Interviewer: The site's most distinctive residue is a tyrosine on a strand, beside a histidine and a loop carrying a valine. It belongs to UDP-2,4-diacetamido-2,4,6-trideoxy-beta-L-altropyranose hydrolase from Arcobacteraceae, possibly just one domain of it.

The target sequence is MKKILFRCDSSSTIGLGHVKRCLVLAKRLEEQNKDLHIAFSTLDLKGNINQEILKNGFVIYFLKDTNVNFLNDILKKQGIDFLIIDSYDIDDVFEKNIK

The starting nanobody, numbered sequentially, is EVQLVESGGGLVQAGGSLGLSCSASGLTFGAIRMGWYRQAPGKQREFVARIVIGLSTEYADTVKGRFTISRDNAKNTVYLQMNSLKPEDTAVYYCSSLVSADTTYWGQGTLVTVSS

Structure prediction before any mutation:
Amino acid sequence: MKKILFRCDSSSTIGLGHVKRCLVLAKRLEEQNKDLHIAFSTLDLKGNINQEILKNGFVIYFLKDTNVNFLNDILKKQGIDFLIIDSYDIDDVFEKNIK
Amino acid sequence: EVQLVESGGGLVQAGGSLGLSCSASGLTFGAIRMGWYRQAPGKQREFVARIVIGLSTEYADTVKGRFTISRDNAKNTVYLQMNSLKPEDTAVYYCSSLVSADTTYWGQGTLVTVSS
Repeated sequence: MKKILFRCDSSSTIGLGHVKRCLVLAKRLEEQNKDLHIAFSTLDLKGNINQEILKNGFVIYFLKDTNVNFLNDILKKQGIDFLIIDSYDIDDVFEKNIK
Repeated sequence: EVQLVESGGGLVQAGGSLGLSCSASGLTFGAIRMGWYRQAPGKQREFVARIVIGLSTEYADTVKGRFTISRDNAKNTVYLQMNSLKPEDTAVYYCSSLVSADTTYWGQGTLVTVSS
């Protein structure tokens, strides 16, 4: 079973597009492969849509801040195989094989 | 303690129908996903169907159009209606539940036998 983590944020300042795009991709991946485990890692920012992540059946690992050590701890502890990042500073989705 | 209990398994003739249910008790965080898997003797466990708390569904290609998954969020109960059953549907059917704490719970399984 492959474990995928999406790293994306939403807020009144950042907007909602990163999380919405990641949700579309996560649903498509599950349609194509029924043996995936998909989770999200996000900041808990004002005006977010994190509840839409939960409503679509995905677990959230909340980050305290953008310190890379918090994300790295999740990747290692949860045995994440692939990291997908969607952020404002990068207008593309990145896939990263962590193992 | 969390327990998932399947019911509704049994013997049925090919072309027949059978309804499974699975009740989850002791869930602190609620079930964000519920689903069904099956395992035939000597084979690997395979995905059958899942339904999320928002009620979206997914099915294995081998059961699409014949099986229907549904859930009652208030009861933490998931159902699997199996129609047009085939001998290859014979398996132990397992209920699963994923909670927001990223923990998956499994039932003990219920046997479905489809005779020709």

Designer: Every structure and binding outcome here is a prediction, with no measurement behind it. Each candidate is compared with the reference, the best design so far.

Interviewer: Take I53L+S100P. Binder Ile53 in CDR2 rests on target Lys55, and Ser100 in CDR3 grazes target Val59.

Designer: The pair outperforms the start in silico and becomes the reference. The contacts are unchanged and don't explain the gain, though proline may stiffen CDR3.

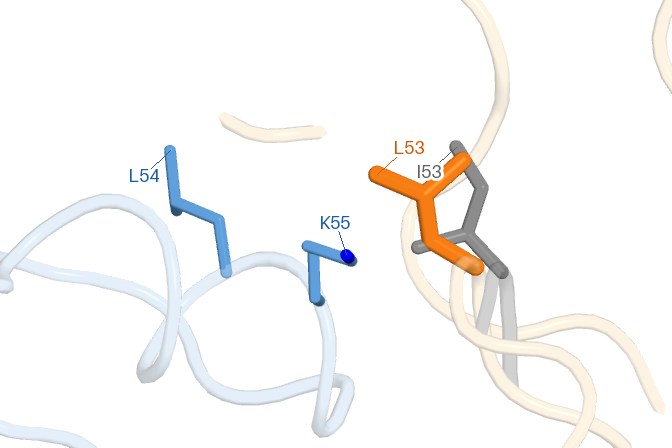
I53L beside target Leu54 and Lys55, with the old side chain gray, the new orange and target residues blue. The close-ups each come from a single predicted structure, whose polar contacts are dashed; the text counts only contacts that most of the models share.

Interviewer: What about R50N+D102E? In CDR2, Arg50 now only brushes target Glu30 and Lys34. In CDR3, Asp102 hydrogen-bonds to target His37 and Tyr61 and lies against Val59 and Tyr61.

Designer: Predicted affinity is much lower. Asn50 has no lasting contact, while Glu102 keeps both hydrogen bonds and also leans on His37. Losing a positive charge near Glu30 may hurt, as may the longer acid.

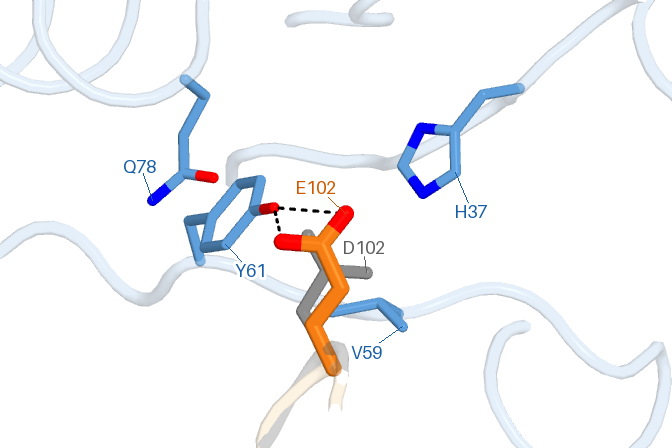
D102E with target His37, Val59, Tyr61 and Gln78.

Interviewer: And L98V+D102E? Leu98 in CDR3 sits against target Val59, and Asp102 bonds to His37 and Tyr61.

Designer: It is far inferior by the score, with no reliable binding mode. Valine may be too short to reach Val59, but the two mutations can't be separated.

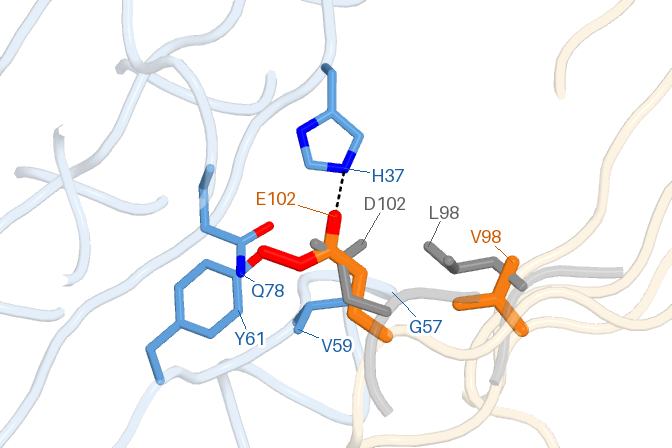
L98V+D102E with target His37, Gly57, Val59, Tyr61 and Gln78.

Interviewer: In R50I+G54V, Arg50 lies at the fringe of target Glu30, and binder Gly54 in CDR2 makes a backbone hydrogen bond with target Lys55.

Designer: That underperforms heavily in silico, and its placement is uncertain. Isoleucine removes the charge, and branched valine might distort the backbone at 54.

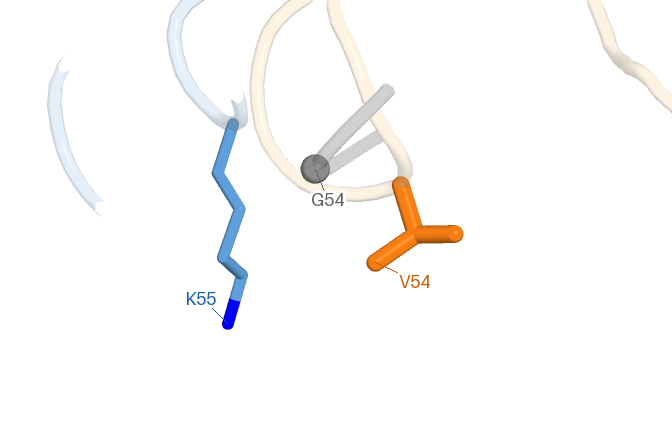
G54V overlaid on the reference pose, beside target Lys55.

Interviewer: How does I32K+L98E fare? Ile32 in CDR1 covers target Gly57, Phe58 and Val59, and Leu98 also meets Val59.

Designer: Predicted affinity drops sharply, and no dependable pose emerges. Both mutations put charges against a nonpolar patch, where shedding water is probably costly.

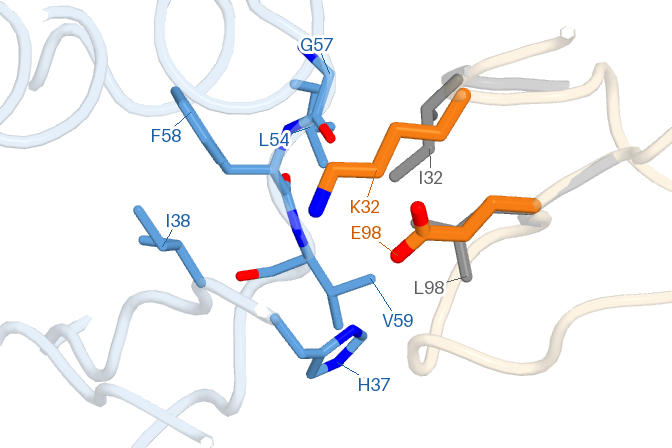
I32K+L98E overlaid on the reference pose, with target His37, Ile38, Leu54, Gly57, Phe58 and Val59.

Interviewer: Consider E58D+L98I. Binder Glu58 in CDR2 forms a salt bridge with target Lys34, and Leu98 presses on Val59.

Designer: This candidate is inferior by the score. Asp58 keeps the bridge, but Ile98 only skims Val59. That suggests leucine's shape matters, although the shorter acid could contribute.

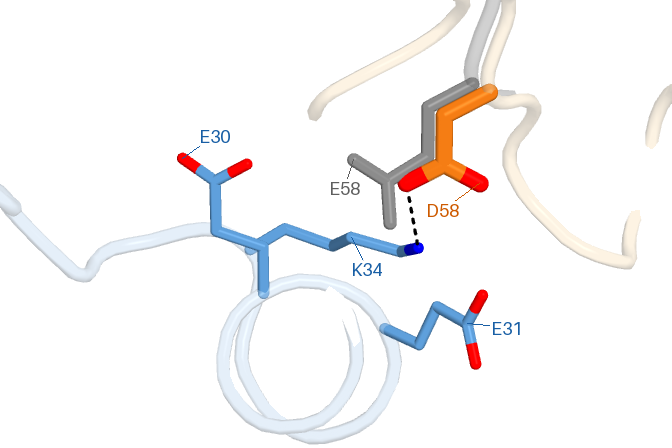
E58D with target Glu30, Glu31 and Lys34.

Interviewer: Then L98I+P100S, where Leu98 contacts target Val59 firmly and Pro100 lightly?

Designer: It underperforms by a wide margin in silico, without a credible pose. Since Ile98 still allows docking in the previous candidate, losing proline may compound a weaker fit.

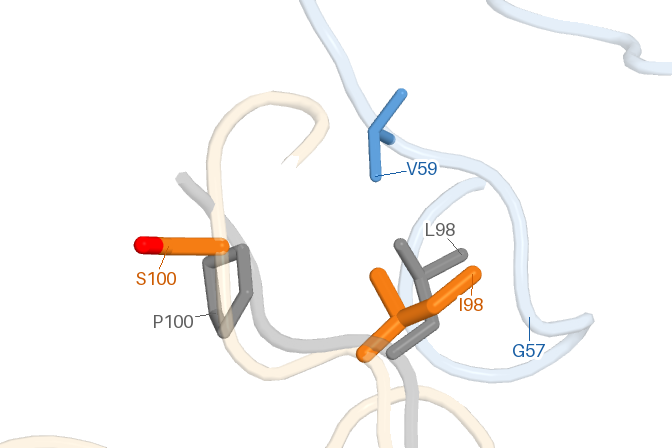
L98I+P100S with target Gly57 and Val59.

Interviewer: What of R50E+G54E? Arg50 is near target Glu30 and Lys34, and Gly54 bonds to the Lys55 backbone.

Designer: Predicted affinity is far lower, and the docking is unresolved. An acid at 50 could repel Glu30, though Glu54 may share the blame.

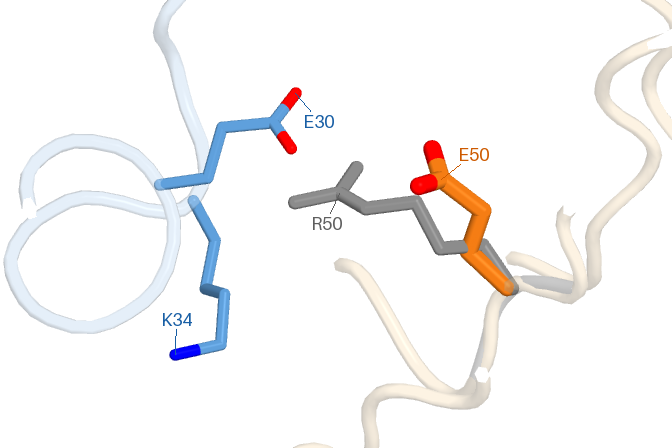
R50E overlaid on the reference pose, with target Glu30 and Lys34.

Interviewer: V99D+D102T alters CDR3, where Val99 grazes target Val59 and Asp102 bonds to His37 and Tyr61.

Designer: By the score it is greatly inferior. Thr102 still rests on Val59 and Tyr61 but loses both hydrogen bonds, a plausible cause. Asp99 also brings a charge to the edge of Val59.

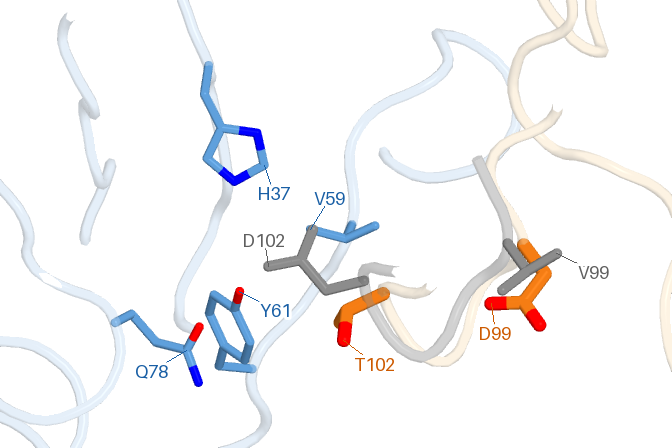
V99D+D102T with target His37, Val59, Tyr61 and Gln78.

Interviewer: And V52K+D102E? Val52 in CDR2 nestles against target Asn56 and Gly57, while Asp102 holds His37 and Tyr61.

Designer: In silico it underperforms severely, with no trustworthy complex. Lysine may be too long and polar for valine's spot, but Glu102 clouds that reading.

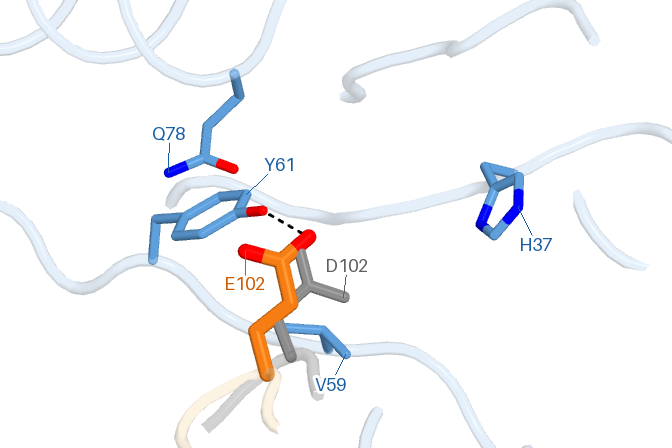
D102E beside target His37, Val59, Tyr61 and Gln78.

Interviewer: R50Y+G54A again changes Arg50, near target Glu30, and Gly54, bonded to Lys55.

Designer: Predicted affinity falls steeply, and the pose is doubtful. Every replacement of Arg50 so far removes its charge and accompanies a large loss, so it may matter more than its light contacts suggest. None is tested alone.

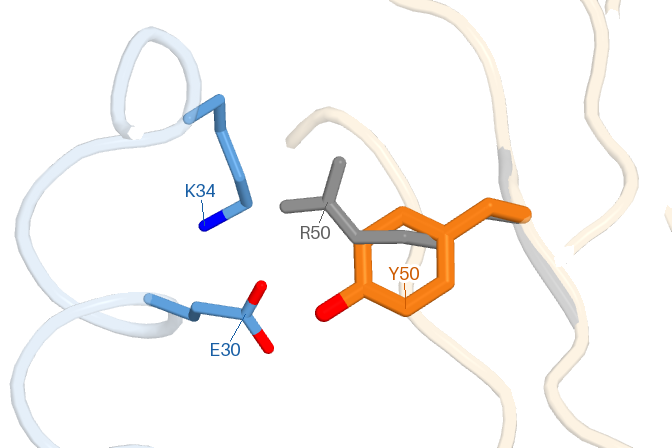
R50Y overlaid on the reference pose, with target Glu30 and Lys34.

Interviewer: How about I32V+D102E? Ile32 spans target Gly57 through Val59, and Asp102 reaches His37 and Tyr61.

Designer: It is markedly inferior by the score and finds no convincing pose. Valine would cover less of the patch. Still, Glu102 fares poorly with four different partners, which casts suspicion on its extra length.

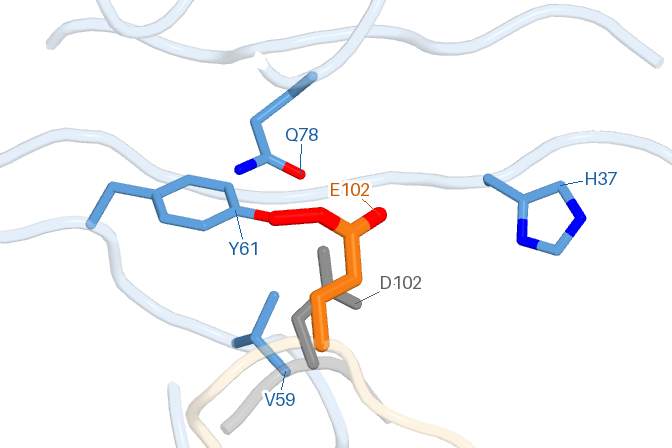
D102E near target His37, Val59, Tyr61 and Gln78.

Interviewer: Take F29S+E58L. Phe29 in CDR1 has no stable target contact, and binder Glu58 pairs with target Lys34.

Designer: It underperforms badly in silico, leaving the binding mode unclear. Leucine can't form the salt bridge, and serine might reshape CDR1, but this pair can't show which matters.

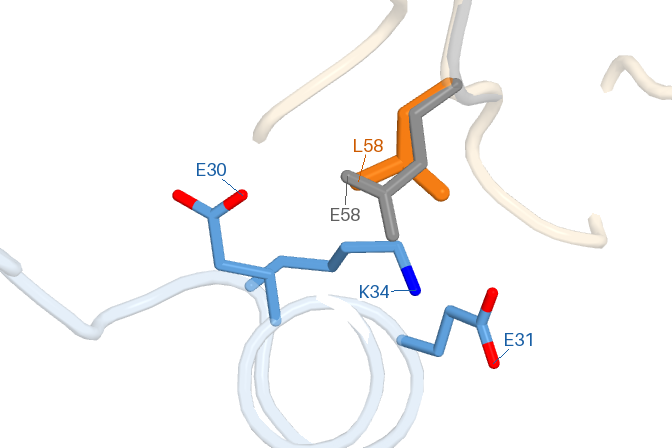
E58L overlaid on the reference pose, with target Glu30, Glu31 and Lys34.

Interviewer: In R33K+Y59W, Arg33 in CDR1 makes a salt bridge to target Glu30 and a hydrogen bond to the Gly57 backbone. Binder Tyr59 in CDR2 brushes target Lys34.

Designer: Predicted affinity is about the same, so the reference stays. Lys33 keeps the bridge and rests on Gly57 without the hydrogen bond, while Trp59 remains peripheral. The charge seems to be what counts at 33.

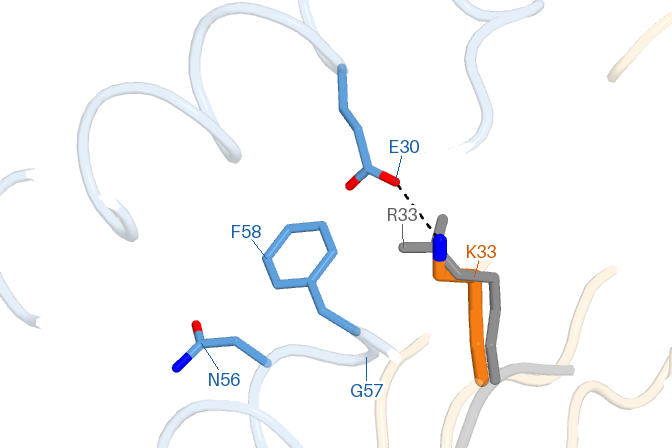
R33K with target Glu30, Asn56, Gly57 and Phe58.

Interviewer: What does A31P+G54N do? Binder Ala31 in CDR1 makes no lasting contact, and Gly54 has its backbone bond to target Lys55.

Designer: It is superior by the score and becomes the reference. Asn54 keeps that bond, lies against Lys55 and hydrogen-bonds to target Asn56. Binder Leu53 gains its own backbone bond to Lys55. Asparagine tolerates glycine-like backbone angles, which may suit this turn. Pro31 stays off the target but could help by stiffening CDR1.

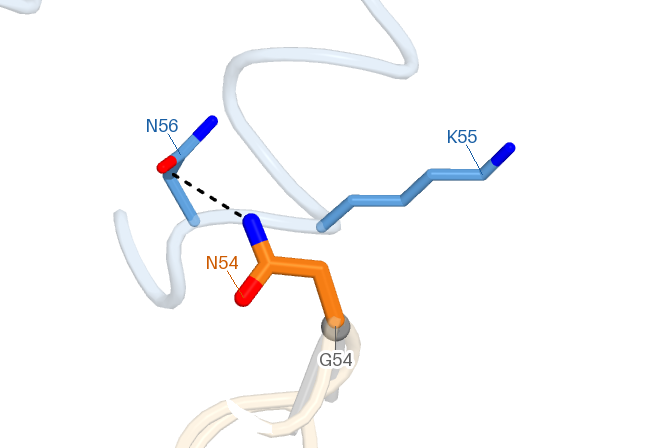
G54N with target Lys55 and Asn56.

Interviewer: And F29G+E58L? Phe29 has no regular contact, while binder Glu58 bridges to target Lys34 but sits close to the like-charged target Glu31.

Designer: Predicted affinity is higher, making this the reference. Gly29 makes no steady contact either, and Leu58 lies across target Glu30, Glu31 and Lys34. Removing repulsion and adding packing may outweigh the lost bridge. The earlier loss with Leu58 could reflect Ser29 or the absence of Pro31 and Asn54, so its value seems to depend on context.

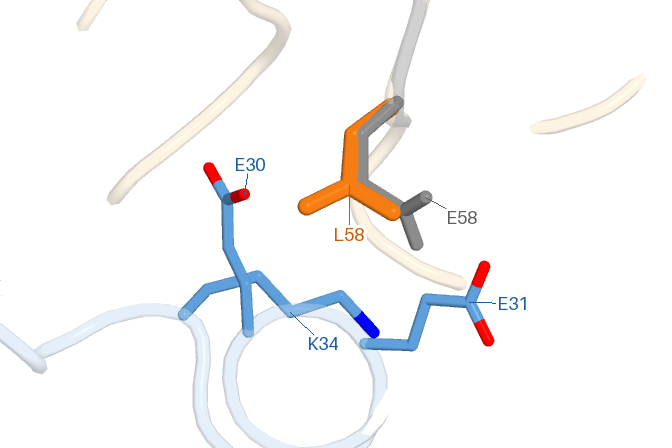
E58L with target Glu30, Glu31 and Lys34.

Interviewer: Which design is best overall?

Designer: That one, carrying F29G+A31P+I53L+G54N+E58L+S100P. It far outperforms the start in silico, and its interface is predicted with confidence.

Its sequence is EVQLVESGGGLVQAGGSLGLSCSASGLTGGPIRMGWYRQAPGKQREFVARIVLNLSTLYADTVKGRFTISRDNAKNTVYLQMNSLKPEDTAVYYCSSLVPADTTYWGQGTLVTVSS

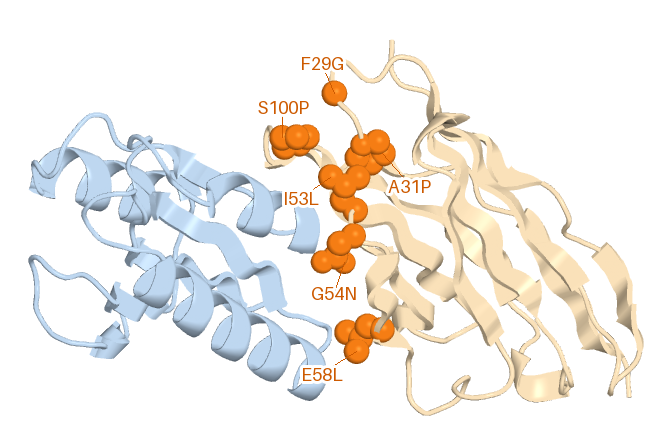
The final complex, with the target pale blue, the binder pale orange and the changed side chains as orange spheres.

Interviewer: So what does this target want from a binder?

Designer: The predictions favor nonpolar cover for the target's Gly57 to Val59 loop, from binder Ile32 and Leu98, with Val52 against target Asn56 and Gly57. They favor positive charges at binder 33 and 50, both bridging to target Glu30 in the final model, and a short acid, Asp102, for target His37 and Tyr61. Binder Leu53 and Asn54 engage the target's Lys55 backbone, with Asn54 also bonding to Asn56. Framework Phe47 and, in this setting, Leu58 rest on target Lys34.

They disfavor charged or smaller side chains at binder 32 and 98, isoleucine at 98, lysine at 52, and replacing Arg50 or Asp102. Because the mutations come in pairs, each of these preferences remains an inference.